# Tuning a helical minibinder against Efp-2

The binder covers a surface of the bacterial protein Efp-2 that is built mostly from β-strands. Nonpolar side chains form a patch there, bordered by charged residues and loops. Two helices of the 72-residue minibinder supply most of the contacts.

Target sequence: MVIRIWSTYRSGETFEPASLEDRKMQFLYREDDHYVFMDNQNYEQYRMSEETVGDAKNYLIDNLPVDLLLFSDKAIAVDVPNFVNLRVIQTDPWAKGDTSGSDSKPATVETGYVLRVPPFIEEGELIVIDTRTGEYSTRVKG

Starting binder: GETEEERRRRRVIEMMEKALAGIHKRLRFLSRRKRRQFKRQLRNIMQALAENGSPEEALEQLRDLLEEIERQ

In silico complex, binder last:
């Protein structure tokens, strides 16, 4: 969505249009407490603070396709896909026949996000997370 | 130096940014029909701002829209 709006220049006398745009980009990298994205069409880079990124930071992997909301060329929000594939980097081992009673266990994925997963999930597995809830959805089939 | 009026205007713009981001984040949890409905309302607010509107009036309308979305 592209909407032209007015803006006030430093002088206050010239009108320069402002815009609200939703553009397709990709995540590049994190630098300290900022996240850097690149427009897929013109390769311009945009930085967003961790505060502005919010919970989306839990799903940002290199080159993840995202939509950025731009207000007058400033990135003010990021929208991640509803389902993202993330690799488990740490969780308790699964022992076949283990009846210790838990229906879930904590797992840390490659972004540092910690979520509950079924006990059969092992380190190195690629899992699907529903980014709307932050919850485990399924294993990547393959 | 930034004048008091310039500082107030900058604060209103920052508040609009937060309202826009809040609306955007909540739209993803809505049905496709409701998302189209609220995007149309958002477009109308921003278009009115672009034509003759004040940032303060736009901010009030954006906050009202966000409240309506939150009630869904």

The structures, and every statement about binding drawn from them, are computed rather than measured. Each round mutates the current lead, initially the starting binder, and is compared with it. Mutations always refer to the binder.

## Helix 1 along the target's strands

Round 1 combines I13V, E17D and L20M, and the predicted effect is strongly negative. In the lead, I13 grazes target F71, E17 forms a salt bridge with target K74, and both E17 and binder L20 rest against target F71 and I76. The variant cannot be placed reliably. A shorter aspartate may fall short of the lysine, though all three mutations remain suspects.

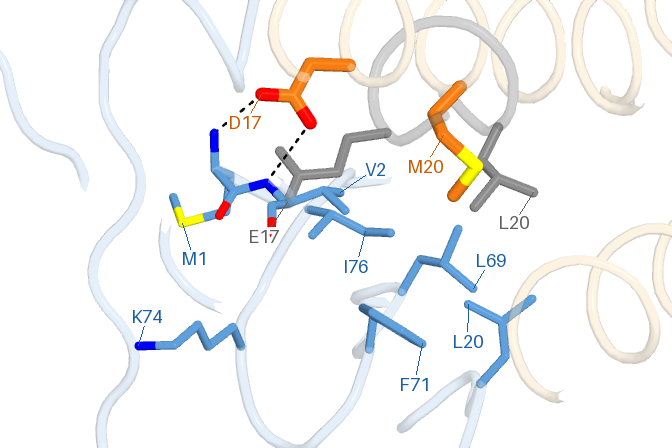
E17D and L20M near target L20, F71, K74 and I76, with old side chains gray, new ones orange and target residues blue. The close-ups each come from a single predicted structure, whose polar contacts are dashed; some don't hold up in repeat predictions, and the text doesn't count them.

Round 2, H24L with G53W, scores far below the lead. H24 lies against target L69 and A77, while loop residue G53 just reaches target W6. No trustworthy complex emerges. Losing the flat histidine ring could be responsible, as could crowding the loop with tryptophan.

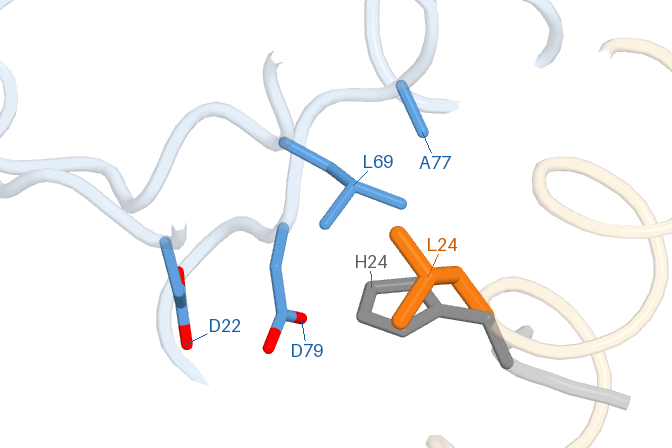
H24L beside target D22, L69, A77 and D79.

Round 3 pairs H24F with E51A and is predicted to bind more tightly. Phenylalanine keeps the contacts with target L69 and A77 and extends to D22, D67, V78 and D79. The binder repositions, bringing its K39 against target M1. Position 51 stays off the target, so the larger ring is the likelier cause, although it is not tested alone. Both mutations enter the current lead.

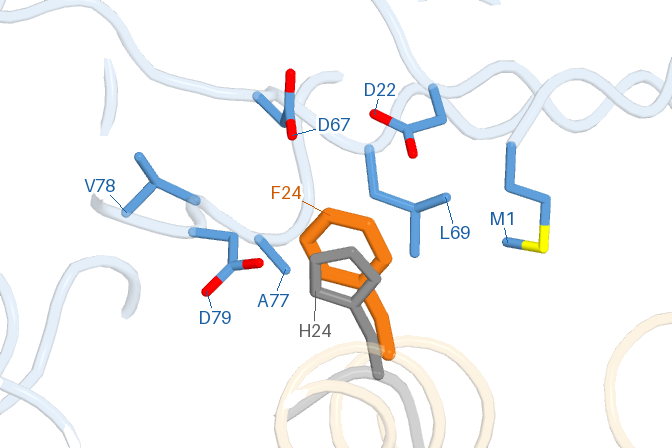
H24F among target D22, D67, L69, A77, V78 and D79.

In round 4, M16N and F29D are predicted to be severely damaging. The lead's M16 skims target F71 and its F29 leans on target R132, but the variant has no dependable placement. Aspartate might seem a natural partner for arginine, yet both mutations sacrifice nonpolar surface and favor a helix less.

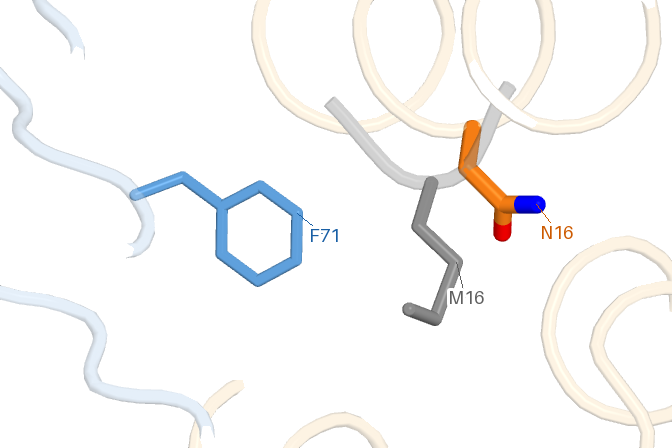
M16N next to target F71.

## Around the central contacts of both helices

Round 5 introduces K25H, R43K and A50R, which are predicted to be tolerated, with no clear gain. Position 25 trades a hydrogen bond to the backbone of target T52 for one to D79. Position 43 leaves target I3, and position 50 moves from target I5 to I3 and A18. As the binder resettles, its R28 loses a salt bridge to target D79. Gains and losses may cancel, and the lead stays.

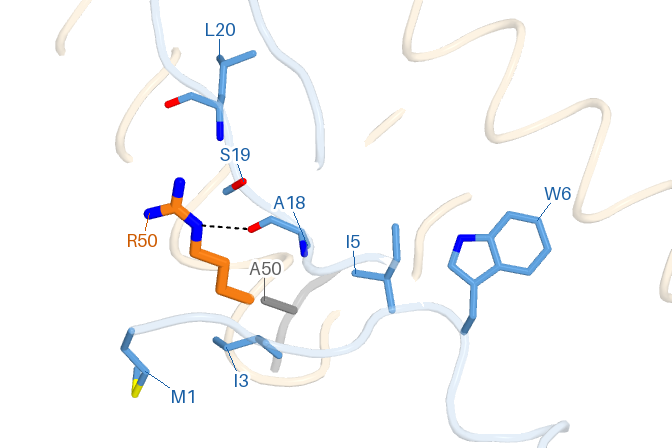
A50R near target I3, I5 and A18.

With A21M and K25R, round 6 is predicted to bind more weakly. Methionine meets target I76, which alanine only brushes, and arginine hydrogen-bonds to the backbone of target E51 as well as T52. Binder K39 also gains a salt bridge to target D22. However, binder L20 loses target I76, suggesting that the methionine displaces an existing contact.

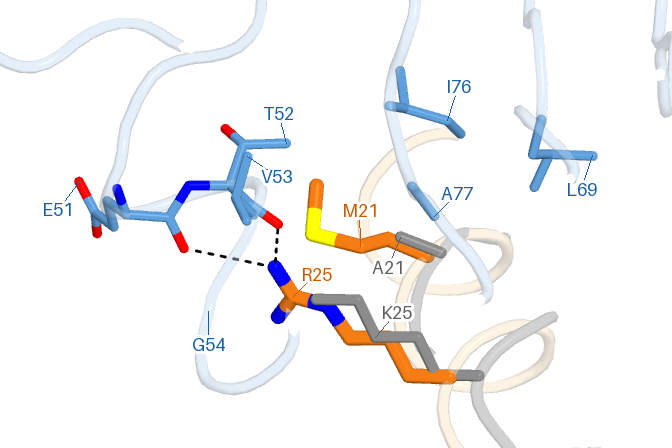
K25R and A21M with target E51, T52, L69 and I76.

Round 7 makes F24I and Q47Y and scores far below the current lead. Of the ring's broad footprint, isoleucine retains only target L69. Tyrosine reaches target I3, whereas glutamine grazes I5. The shrunken contact at position 24 is the more obvious explanation.

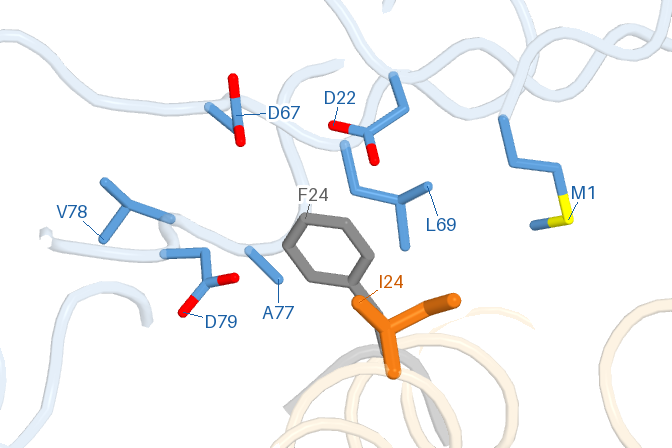
F24I facing target D22, D67, L69, A77, V78 and D79.

The predicted effect of round 8, comprising I13K, L42S and R43H, is sharply negative. L42 covers target M1, I3 and L20, and R43 lies along I3, but neither replacement holds any contact. K13 settles on target F71. The binder moves, loosening E17 from target K74 and binder L20 from target I76, and bringing its E5 near the like-charged target E13. A small polar serine probably cannot replace leucine on this greasy patch.

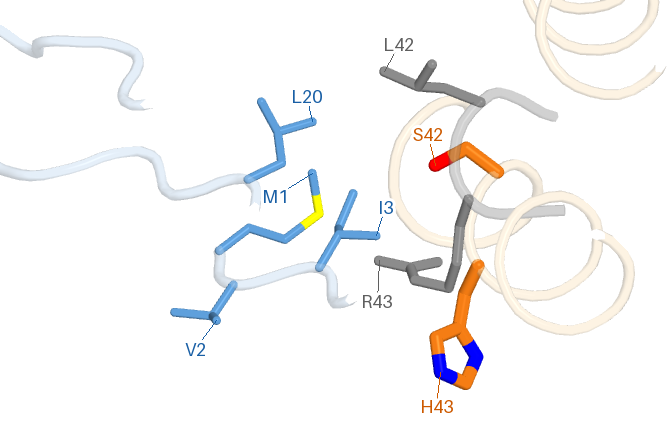
L42S and R43H beside target M1, I3 and L20.

## The polar rim and the nonpolar patch

Round 9, R28M plus A50V, is predicted to bind far more weakly. R28 forms a salt bridge with target D79 and hydrogen bonds with T131 and the V80 backbone. Methionine can make none of these and only skims the site. Valine, meanwhile, gives up alanine's contact with target I5 for a faint one with R4. Both changes may contribute.

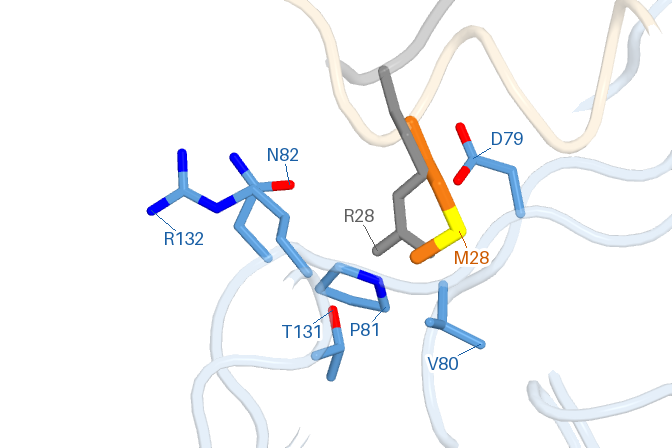
R28M near target D79, V80, T131 and R132.

Round 10 brings L20I, L49Y and N52F and scores about level with the lead, which is retained. Isoleucine preserves leucine's contacts with target L20, F71 and I76, so this site appears to accept a similar aliphatic shape. Y49 finds target A18, while F52 loses asparagine's backbone hydrogen bond to target R10. Elsewhere, binder A21 gains target I76 and F24 lets go of target D67.

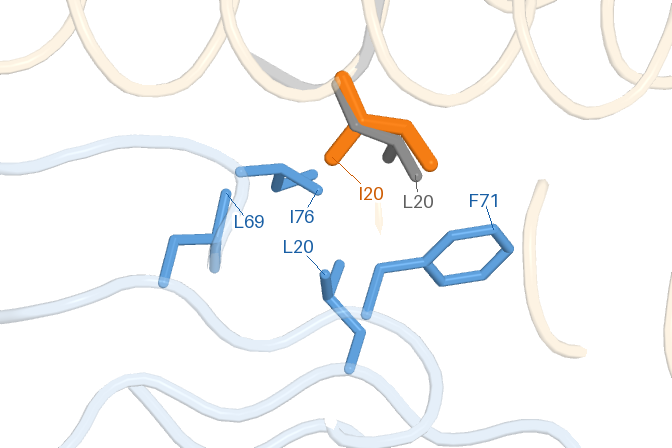
L20I against target L20, L69, F71 and I76.

For round 11, the set K25A, R28E and Q47Y is predicted to be highly damaging. No reliable arrangement is found. Alanine cannot supply lysine's hydrogen bond to target T52, and glutamate would face target D79 with a like charge. That repulsion is a plausible cause, though Q47Y now features in a second poor variant.

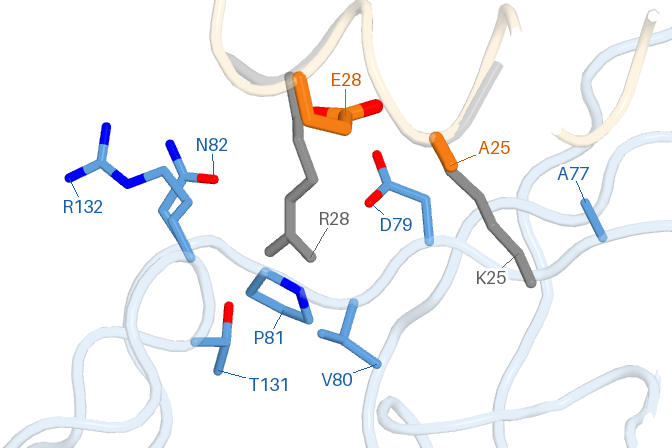
R28E and K25A, laid onto the earlier design's pose, near target D79, V80 and T131.

Round 12 applies K39M and L42I and scores far below the lead. Position 39 loses target M1. Isoleucine 42 only grazes target L20, giving up leucine's hold on M1 and I3. The binder slides, so that M46 and L49 meet target I3 and I5 but binder L20 leaves target I76. Side-chain shape may matter here as much as hydrophobicity.

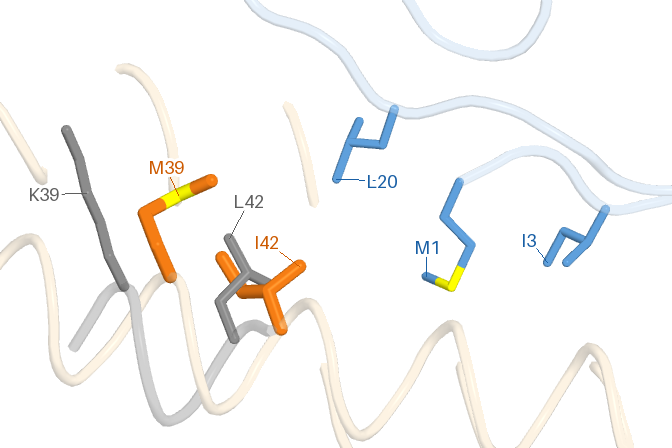
L42I and K39M by target M1, I3 and L20.

L20Q and K39H, in round 13, have a strongly negative predicted effect. The complex becomes too uncertain to read. Glutamine would put a polar amide against target L20, F71 and I76, probably shedding water without finding hydrogen-bond partners. Histidine may also disturb the lysine's contact with target M1.

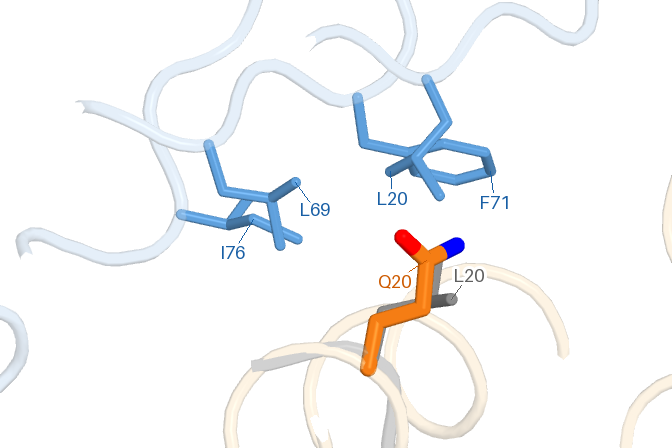
L20Q, laid onto the earlier design's pose, among target L20, F71 and I76.

## The flanks and middle of the helix pair

Round 14 combines F29Y, R43K and L49Y and is predicted to be advantageous. Y29 stays against target R132 and K43 against target I3, while Y49 lightly touches target F71, where leucine has no lasting contact. These small differences do not explain the gain. R43K and L49Y each appeared in a neutral round, but that does not isolate F29Y. All three are carried forward into the current lead.

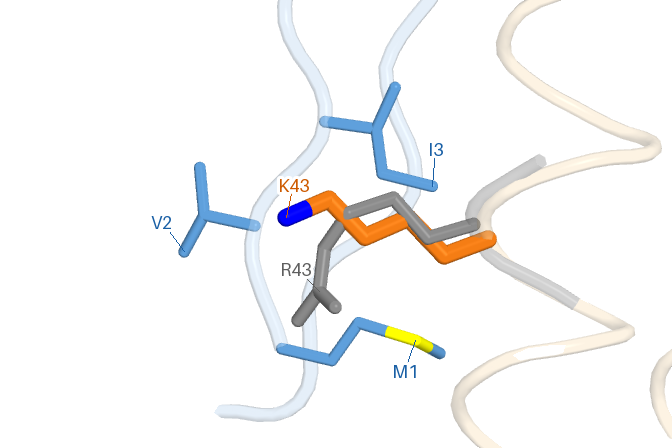
R43K alongside target M1, V2 and I3.

Round 15, with R9W, F24V and Y49F, is predicted to bind much more weakly. Tryptophan turns a faint touch on target Y9 into contacts with S7, Y9 and F15, and F49 meets target I5. Valine 24, however, keeps only target L69, just as isoleucine did. Added contact at the periphery apparently cannot make up for the missing ring.

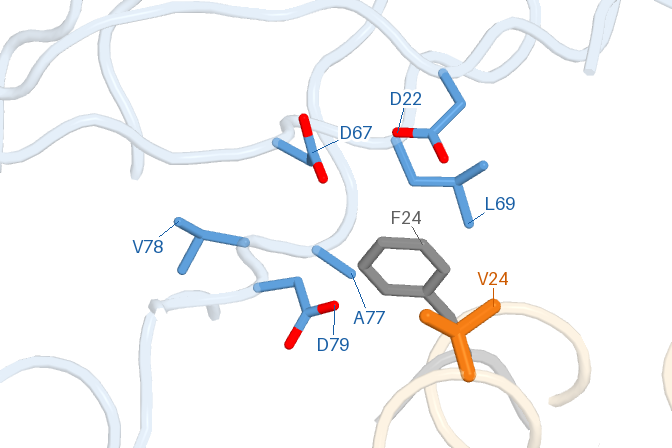
F24V opposite target D22, D67, L69, A77, V78 and D79.

In round 16, E17D, L20Q and L42A together score far below the current lead. The variant yields no credible placement. These positions had engaged target K74, F71, I76, L20 and M1, so shortening two side chains and making another polar probably undermines both helices' grip at once.

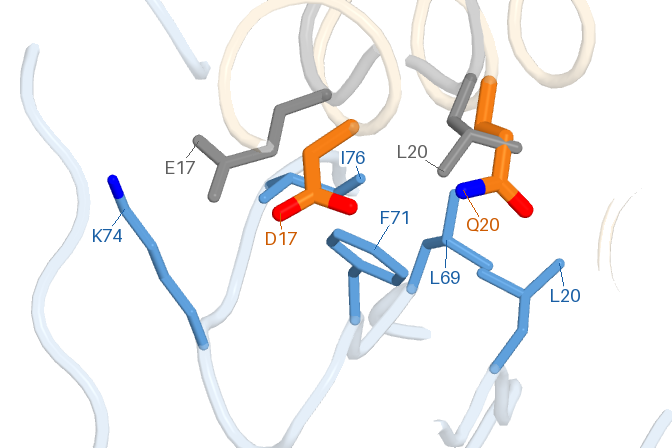
E17D and L20Q, laid onto the earlier design's pose, near target L20, F71, K74 and I76.

Round 17 makes A21L and Q47I, with a large negative predicted effect. Leucine presses on target A77, which alanine only brushes, and binder K25 loses its hydrogen bond to target T52. Isoleucine 47 holds target I5 less closely than glutamine does. As with methionine, extra bulk at position 21 may disturb neighboring contacts.

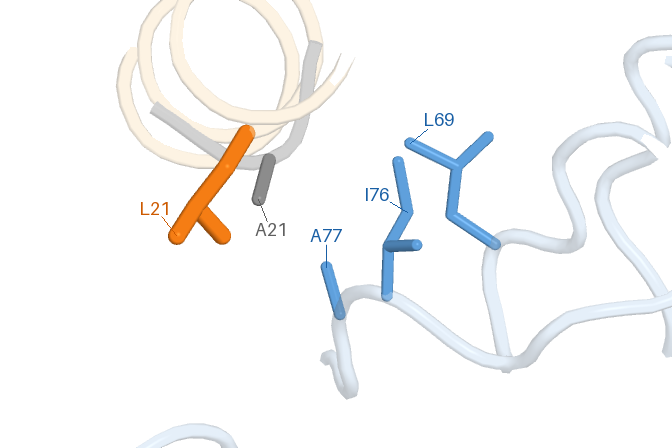
A21L beside target L69, I76 and A77.

## The whole interface

The best design is the round 14 variant, carrying H24F, F29Y, R43K, L49Y and E51A. It scores far above the starting binder, and its interface is predicted with confidence.

Final binder: GETEEERRRRRVIEMMEKALAGIFKRLRYLSRRKRRQFKRQLKNIMQAYAANGSPEEALEQLRDLLEEIERQ

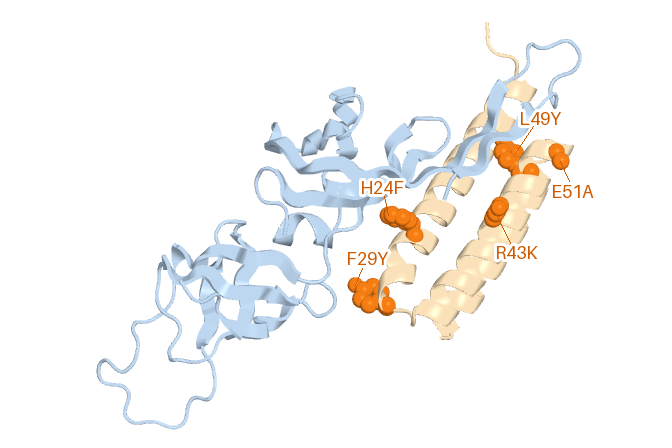
The final complex, with the target pale blue, the binder pale orange and side chains that differ from the start as orange spheres.

On helix 1, the predictions favor leucine or isoleucine at position 20, against target L20, F71 and I76, and phenylalanine at 24, spread over target L69, A77 and their neighbors. Around these, they favor E17 paired with target K74, R28 bonded to target D79, V80 and T131, and an aromatic residue at 29 against target R132. On helix 2, they favor leucine at 42 over target M1 and L20, supported by K39 at target D22 and by K43, M46, Q47 and A50 along target I3 and I5.

Since mutations always come in groups, the cautions are inferences. The predictions disfavor polar residues at binder positions 20 and 42, smaller or β-branched residues at 42, aliphatic replacements at 24, bulk at 21, and shortening E17 or removing the positive charge at 28.